Q: A tyrosine projects from a helix in the middle of a site on AGAP010889-PA, a protein from the gambiae species complex. The starting design is a 70-residue minibinder.

Target: MNMGVTQYKPYEVVKKPVENKIIYCVNKTPYRNTEYLMTIFDLKDVFFPYISLEVCRRVLNALDINLFIGNSLQYQALQEAGRTNVDKMPMIQVTDVMTYMPQLQYMIRSSNLNQESQANKRARIS

Starting binder: MKSSSSSEGNKKFKISPAMMKKIIAFEAGGNERLYARFLEVGAKEFPDGEQEWSQDELFEFFQKTAKELQ

Structure prediction before any mutation:
């Protein structure tokens, strides 16, 4: 942290409990703590590590969940807090994760099982 | 034994009719015939209002309905 108040960062990262996991969250609006964002990489990495990010994006799109591209200061705050490799990663409101987690879990489970079923059909011997 | 990992699959959550349509569209994967069938069967099973579902129940509904279409 710099020495002057005029150098205080407009974005802060807070570790928040989201669905019983601790998630790095950054405030959406500068200098305000009313809304928080998390990266979809953390959504995938923490809650759905067995799927690709592409599957995760497809499910989020199917639910019409808004995604945000953060600004450079938000990503810098995440990196300084120890979250690396998330630059330009789309972000999702934490409240949307909490609201839609059951549907996400189902749709991702369904997507994974359908993928296995298709592989089994192709492996079905002639 | 392989039981504890399915506790999320049995938890019930509410699904509005609008949310169910989004899930149906996802499950249909662009297949118009399957989409129409899911809507038809869903309308019969859940004609009004919000319903509570578990992941297991949703999976069984879609799998059974798709199988019956054949």
């Amino acid at each position: 942290m710099n020495m002057g108040v005029t150098q205080y960062k407009p974005y802060e990262v807070v570790k928040k409990p989201v669905e019983n996991k601790i998630i790095y969250c950054v405030n959406k609006t500068p200098y305000r703590n009313t809304e928080y964002l998390m990266t979809i990489f953390d959504l995938k990495d923490v809650f759905f590590p067995y799927i690709s990010l592409e599957v995760c994006r497809r499910v989020l799109n199917a639910l019409d969940i808004n995604l945000f591209i953060g600004n450079s200061l938000q990503y810098q705050a995440l990196q300084e807090a120890g979250r690396t490799n998330v630059d330009k990663m789309p972000m999702i409101q934490v409240t949307d994760v909490m609201t839609y987690m059951p549907q996400l879990q189902y749709m991702i489970r369904s997507s994974n099982l359908n993928q296995e079923s298709q592989a089994n059909k192709r492996a079905r011997i002639s | 034994m392989k039981s504890s990992s399915s506790s999320e699959g049995n938890k019930k959550f509410k699904i509005s009719p609008a949310m169910m349509k989004k899930i149906i569209a996802f499950e249909a994967g662009g297949n118009e015939r399957l989409y129409a069938r899911f809507l038809e069967v869903g309308a019969k099973e859940f004609p009004d209002g919000e319903q509570e579902w578990s992941q297991d129940e949703l999976f069984e509904f879609f799998q059974k309905t798709a199988k019956e279409l054949q």

What supports the answers?

A: All structures and outcomes here are computed predictions, not measurements. That tyrosine is the target's Tyr106, approached by the binder's second and fourth helices. Each trial mutates the parent, meaning the best binder so far.

Q: The first trial is S7A+E27N. Ser7 has no steady contact, while Glu27, in helix 2, hydrogen-bonds to the target's Tyr106 and Ser110 and rests against the tyrosine. How does the variant rank?

A: Below the parent in predicted binding. Ala7 stays clear, and Asn27 keeps the hydrogen bonds but loses the packing. The shorter side chain may cover the ring less well, though neither mutation is isolated.

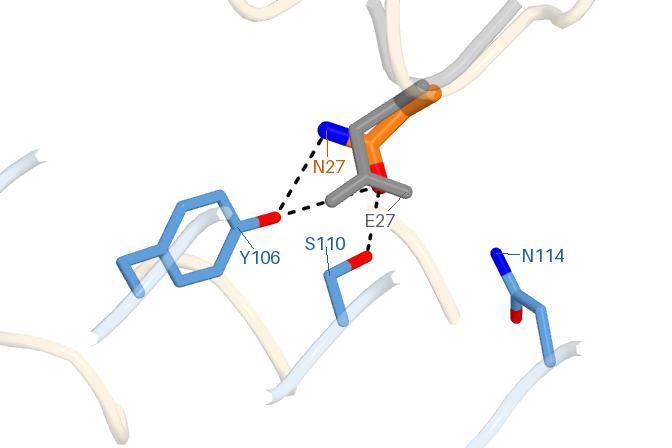
E27N near the target's Tyr106, Ser110 and Asn114, with the old side chain gray, the new one orange and target residues blue. Only one of the repeated predictions is pictured each time, with dashes for its possible hydrogen bonds; the text goes by what most predictions agree on, which may be fewer bonds.

Q: Next is E27N+F38Y+F59D. Phe38, in helix 3, is off the interface; Phe59, in helix 4, leans on the target's Leu113. Does this damage binding?

A: It does; predicted binding suffers. Tyr38 makes no contact, and Asp59 forms a salt bridge with the target's Arg109. Asn27 again stops packing on Tyr106, a loss the new bridge may not repay.

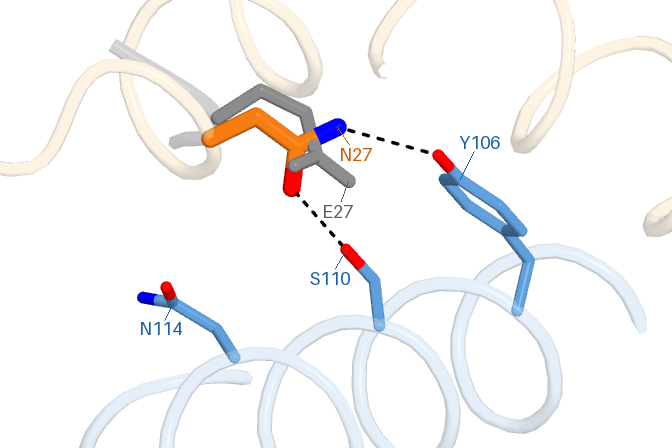
E27N beside the target's Tyr106, Ser110 and Asn114.

Q: Gln55, in helix 4, hydrogen-bonds to the target's Gln105 and lies against both it and Tyr106. Does Q55Y affect binding?

A: It seems to: predicted binding weakens sharply, and no reliable pose emerges. A rigid aromatic ring probably cannot reproduce the fit and hydrogen bond of the slender amide.

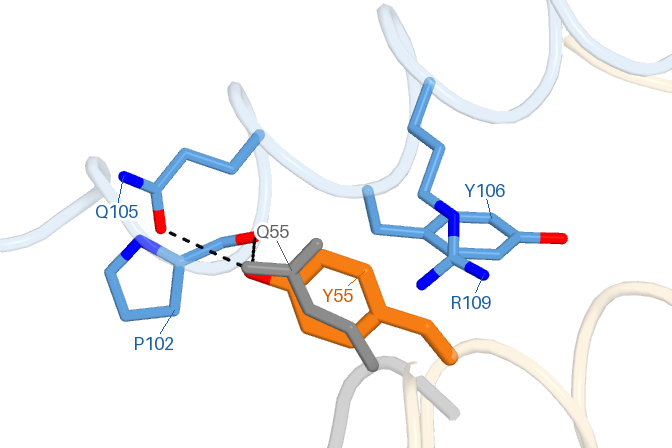
Q55Y near the target's Pro102, Gln105, Tyr106 and Arg109.

Q: E27N+Q55H+F59D alters the binder's contacts with the target's Tyr106, Ser110, Gln105 and Leu113. Does it undermine what the parent does well?

A: Yes, severely, in the prediction. Asn27 bonds only to Ser110, and His55 keeps its packing but bonds to the target's Pro102 backbone instead of Gln105. Asp59 engages Tyr106 and Arg109, yet these new polar contacts apparently cannot replace the originals.

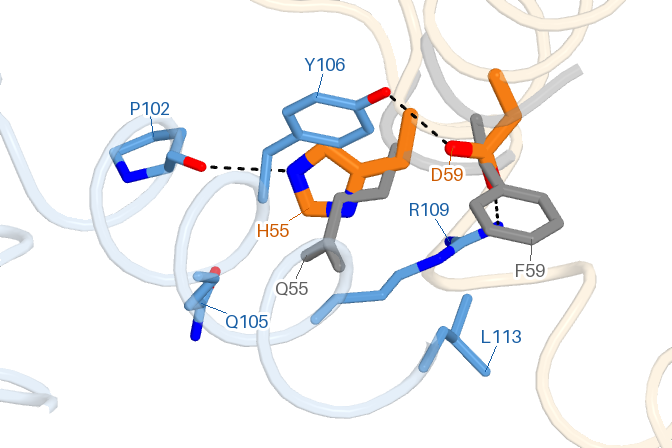
Q55H and F59D among the target's Pro102, Gln105, Tyr106, Arg109 and Leu113.

Q: Leu58, in helix 4, sits against the target's Tyr106. What is the consequence of L58E?

A: Greatly reduced predicted binding, with no dependable pose. Burying a carboxylate costs it its surrounding water, which likely makes it a poor replacement for leucine beside this ring.

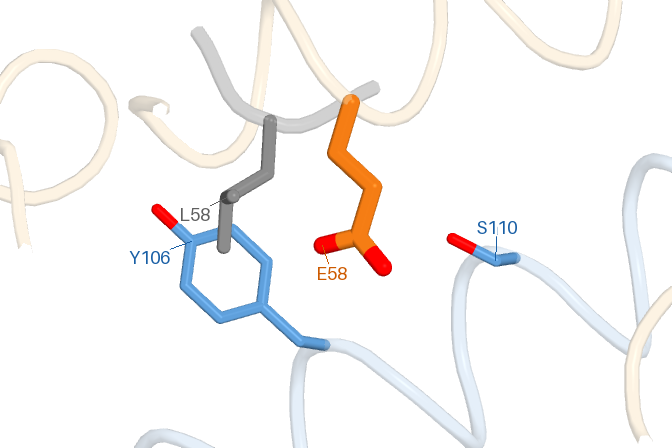
L58E beside the target's Tyr106 and Ser110.

Q: Met19, in helix 2, touches the target's Leu63, Tyr100 and Gln103, and Gln55 bonds to its Gln105. Where does M19D+Q55W rank?

A: Far below the parent, as modelled. Asp19 only grazes Tyr100, while Trp55 lies on Tyr106 and Arg109 and abandons Gln105. Charge near a largely nonpolar patch, the missing hydrogen bond, or both could be responsible.

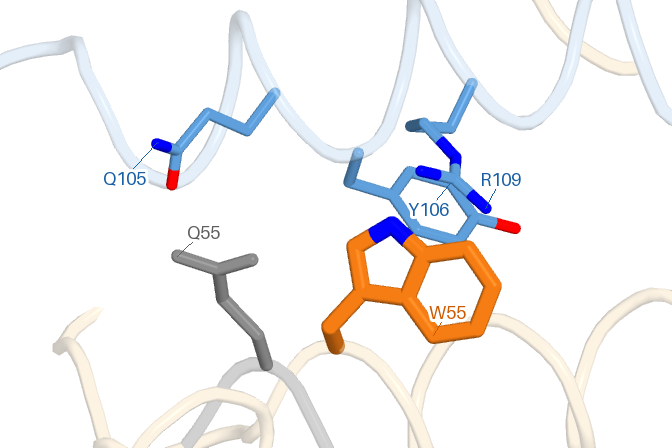
Q55W near the target's Gln105, Tyr106 and Arg109.

Q: E27A replaces, on its own, the glutamate that bonds to the target's Tyr106 and Ser110. Does that damage binding?

A: It does; predicted binding suffers heavily. Ala27 makes no lasting contact. Together with the milder losses in the first asparagine variants, this suggests that both polar bonding and reach matter here.

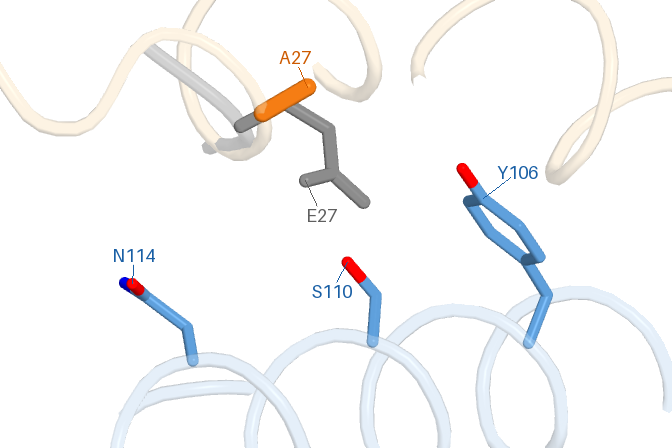
E27A near the target's Tyr106, Ser110 and Asn114.

Q: In K2S+G9L+Q55H, Lys2 starts off the interface, Gly9 brushes the target's Arg109, and Gln55 bonds to its Gln105. Is binding affected?

A: It seems so: predicted binding weakens. Ser2 and Leu9 make no steady contact, and His55 retains the packing without the hydrogen bond. Losing that bond is a plausible cause, though the mutations are not separated.

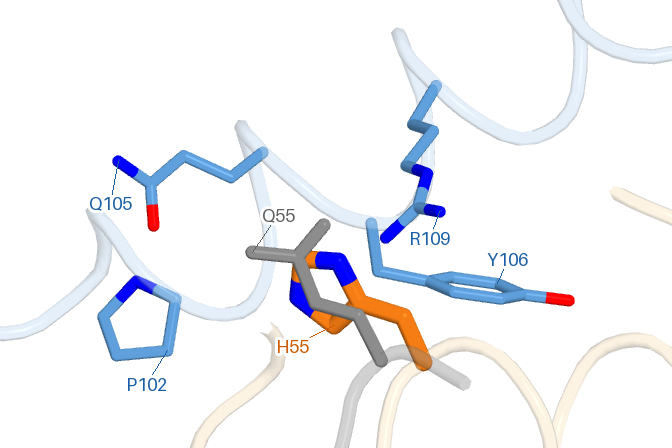
Q55H near the target's Pro102, Gln105, Tyr106 and Arg109.

Q: S4L+P17L changes a loop serine and a helix 2 proline, neither in steady contact with the target. Does it undermine the parent?

A: No, it is predicted to build on it, and becomes the new parent. Leu4 settles against the target's Arg109, whose long stem offers nonpolar surface. Leu17 makes no contact but might favor the helix, so either mutation could contribute.

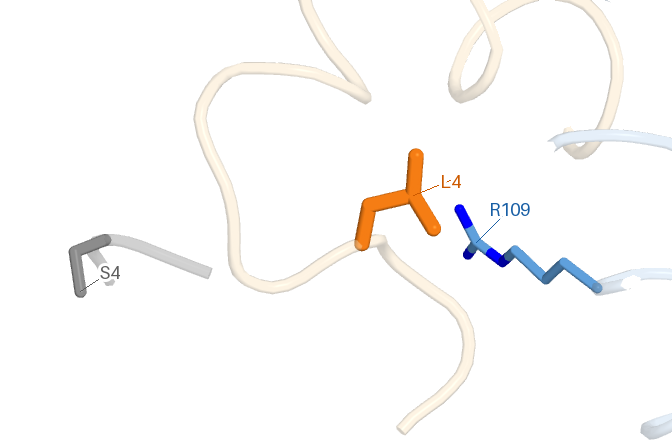
S4L beside the target's Arg109, with the old binder laid onto the new pose.

Q: Now K14P+Q51K+F62H. The strand residue Lys14 grazes the target's Gln103, Gln51 is uninvolved, and Phe62, in helix 4, rests on the target's Tyr106. What follows?

A: Much reduced predicted binding. Pro14 still grazes Gln103, Lys51 stays clear, and His62 keeps the packing and adds a hydrogen bond to Tyr106. The contacts do not explain the loss; proline might disturb the strand, or histidine might be too polar.

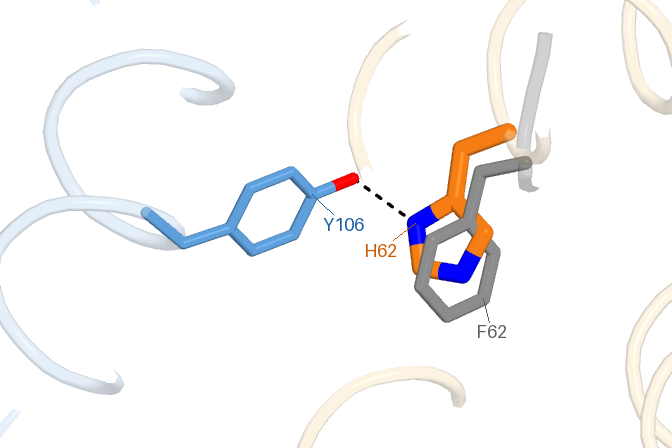
F62H beside the target's Tyr106.

Q: L4F+K14D+E27Y replaces Leu4 on the target's Arg109, Lys14 near its Gln103, and Glu27 at its Tyr106 and Ser110. How does it rank?

A: Far below the parent in the prediction, without a trustworthy pose. Tyrosine may be too bulky for the glutamate's place, but the other mutations could share the blame.

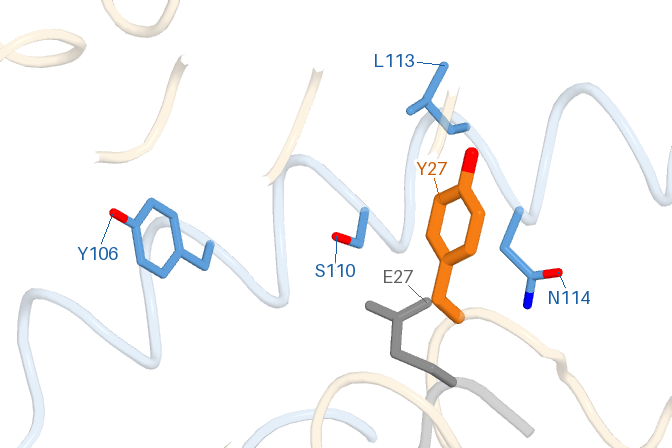
E27Y near the target's Tyr106, Ser110, Leu113 and Asn114.

Q: Phe26, in helix 2, nestles against the target's Val59, Ala62 and Met107, and Met19 against its Leu63, Tyr100 and Gln103. Does M19F+F26H damage binding?

A: It does; predicted binding drops steeply. Phe19 keeps methionine's partners. His26 retains Met107 and bonds to the target's Ser111, but leaves Val59 and Ala62. That hydrophobic patch probably prefers a nonpolar ring, although Phe19's bulk may also count.

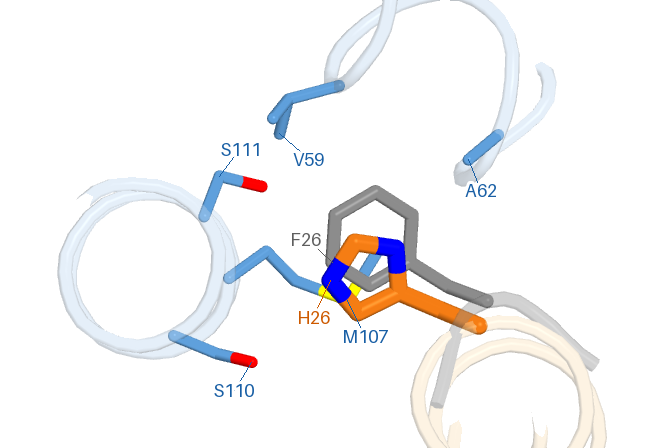
F26H among the target's Val59, Ala62, Met107, Ser110 and Ser111.

Q: E27A+F59P changes the glutamate at the target's Tyr106 and Ser110 and the phenylalanine on its Leu113. Does binding change?

A: It seems to: predicted binding is far weaker, and the pose is unresolved. E27A is already costly alone, and proline, lacking a backbone NH, may also distort helix 4.

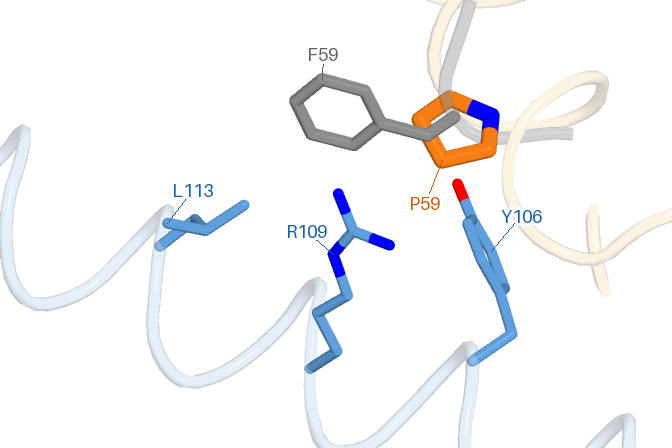
F59P near the target's Tyr106, Arg109 and Leu113, with the variant laid onto the earlier design's pose.

Q: In K2S+A18E+F59A, Lys2 and Ala18 have no steady target contact, and Phe59 touches the target's Leu113. Does this undermine the parent?

A: No, it improves on it in the prediction and is carried forward. Ser2 and Glu18 stay off the target, and Ala59 only skims its Tyr106 and Arg109. The Leu113 contact looks dispensable, but the contacts do not account for the gain or single out a mutation.

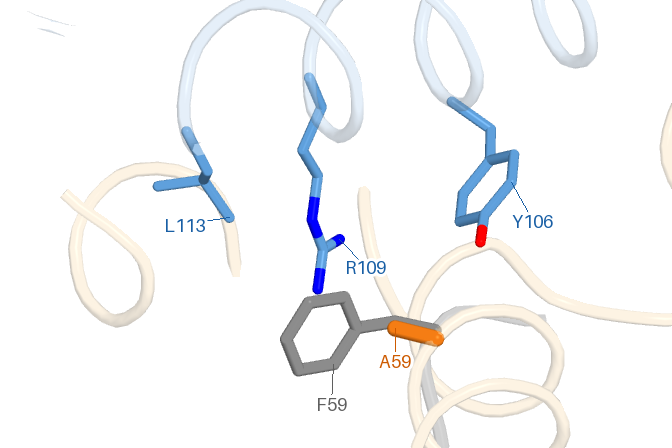
F59A near the target's Tyr106, Arg109 and Leu113.

Q: M19T replaces only the methionine lying on the target's Leu63, Tyr100 and Gln103. What is the consequence?

A: Enhanced predicted binding, making this the parent. Thr19 touches the same residues only lightly, so added contact is not the explanation. A compact, uncharged side chain may let the helix seat better, consistent with the poor showing of variants carrying charged aspartate or bulky phenylalanine.

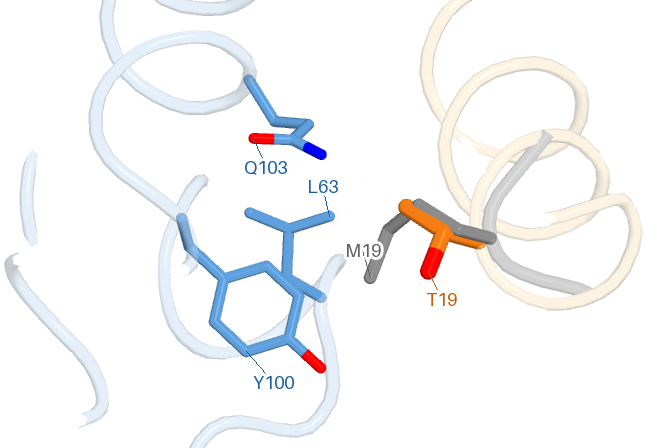
M19T near the target's Leu63, Tyr100 and Gln103.

Q: Ile23, in helix 2, fits against the target's Gln103, Tyr106 and Met107, and Phe62 against its Tyr106. Where does I23K+F62L rank?

A: Far below the parent, by prediction. The binder adopts another pose, where Lys23 bonds to the target's Thr95 and touches its Met98, and Leu62 loses contact. Adding charge and removing a ring probably disrupts the hydrophobic cluster around Tyr106.

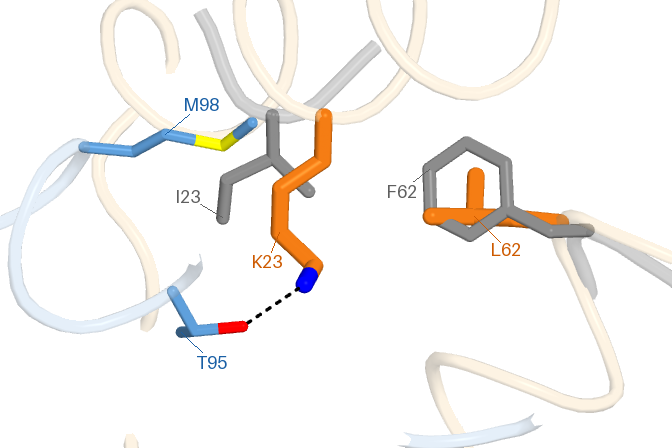
I23K and F62L with the target's Thr95 and Met98, the old binder laid onto the new pose.

Q: Lys22, in helix 2, touches the target's Leu63 and forms a salt bridge with its Asp64. Phe26 covers the target's Val59, Ala62 and Met107, and Gln55 bonds to its Gln105. Does K22R+F26V+Q55M damage binding?

A: It does; predicted binding suffers badly, and no convincing pose remains. Arginine preserves the charge, so the likelier causes are valine underfilling the hydrophobic patch and methionine lacking the amide, though none is isolated.

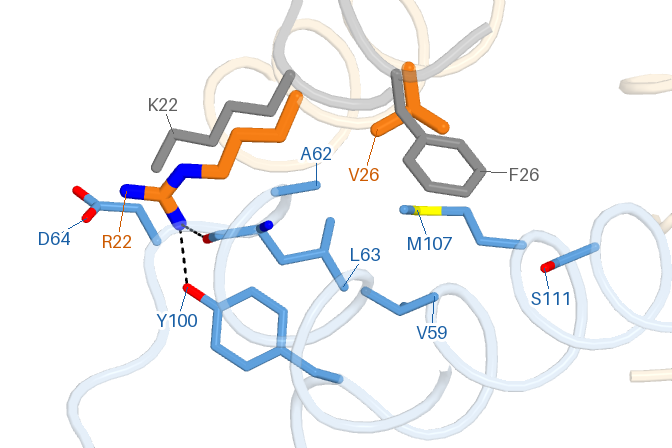
K22R and F26V near the target's Val59, Ala62, Leu63, Asp64, Tyr100, Met107 and Ser111.

Q: Which design is best overall?

A: The one carrying K2S+S4L+P17L+A18E+M19T+F59A. Its modelled interface is confident, and its predicted binding is far better than the start's.

Final binder: MSSLSSSEGNKKFKISLETMKKIIAFEAGGNERLYARFLEVGAKEFPDGEQEWSQDELAEFFQKTAKELQ

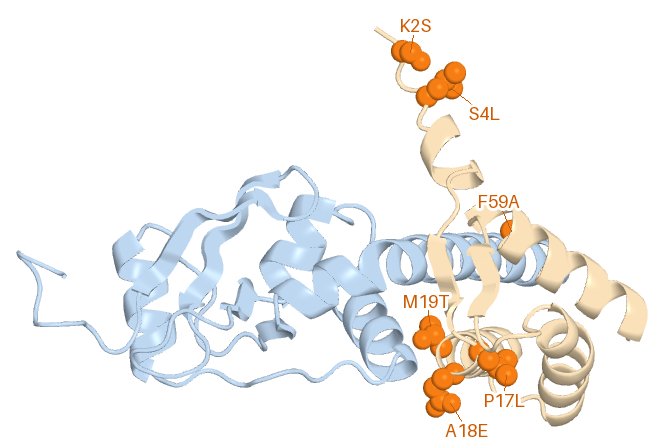
The whole final complex, target pale blue and binder pale orange, with side chains that differ from the start as orange spheres.

Q: What does this target want from a binder?

A: The predictions favor surrounding the target's Tyr106 with the binder's nonpolar Ile23, Leu58 and Phe62, while Phe26 covers the target's Val59, Ala62 and Met107. They also favor precise polar partners: Glu27 for the target's Tyr106 and Ser110, and Gln55 for its Gln105. Single mutations support positions 27, 55 and 58 most directly.

The binder's Lys22 and Asp56 keep salt bridges to the target's Asp64 and Arg109, and Phe13 rests on its Pro102 and Gln103, though none is tested alone. Binder position 19 does best with compact threonine, and position 59 tolerates alanine. Leu4's contact is not prominent in the final interface.

The predictions disfavor charge in the hydrophobic cluster, aromatic replacements at 55, shortening Glu27 and, less certainly, introducing proline into the strand or helix 4. A new hydrogen bond or salt bridge does not by itself mean better predicted binding.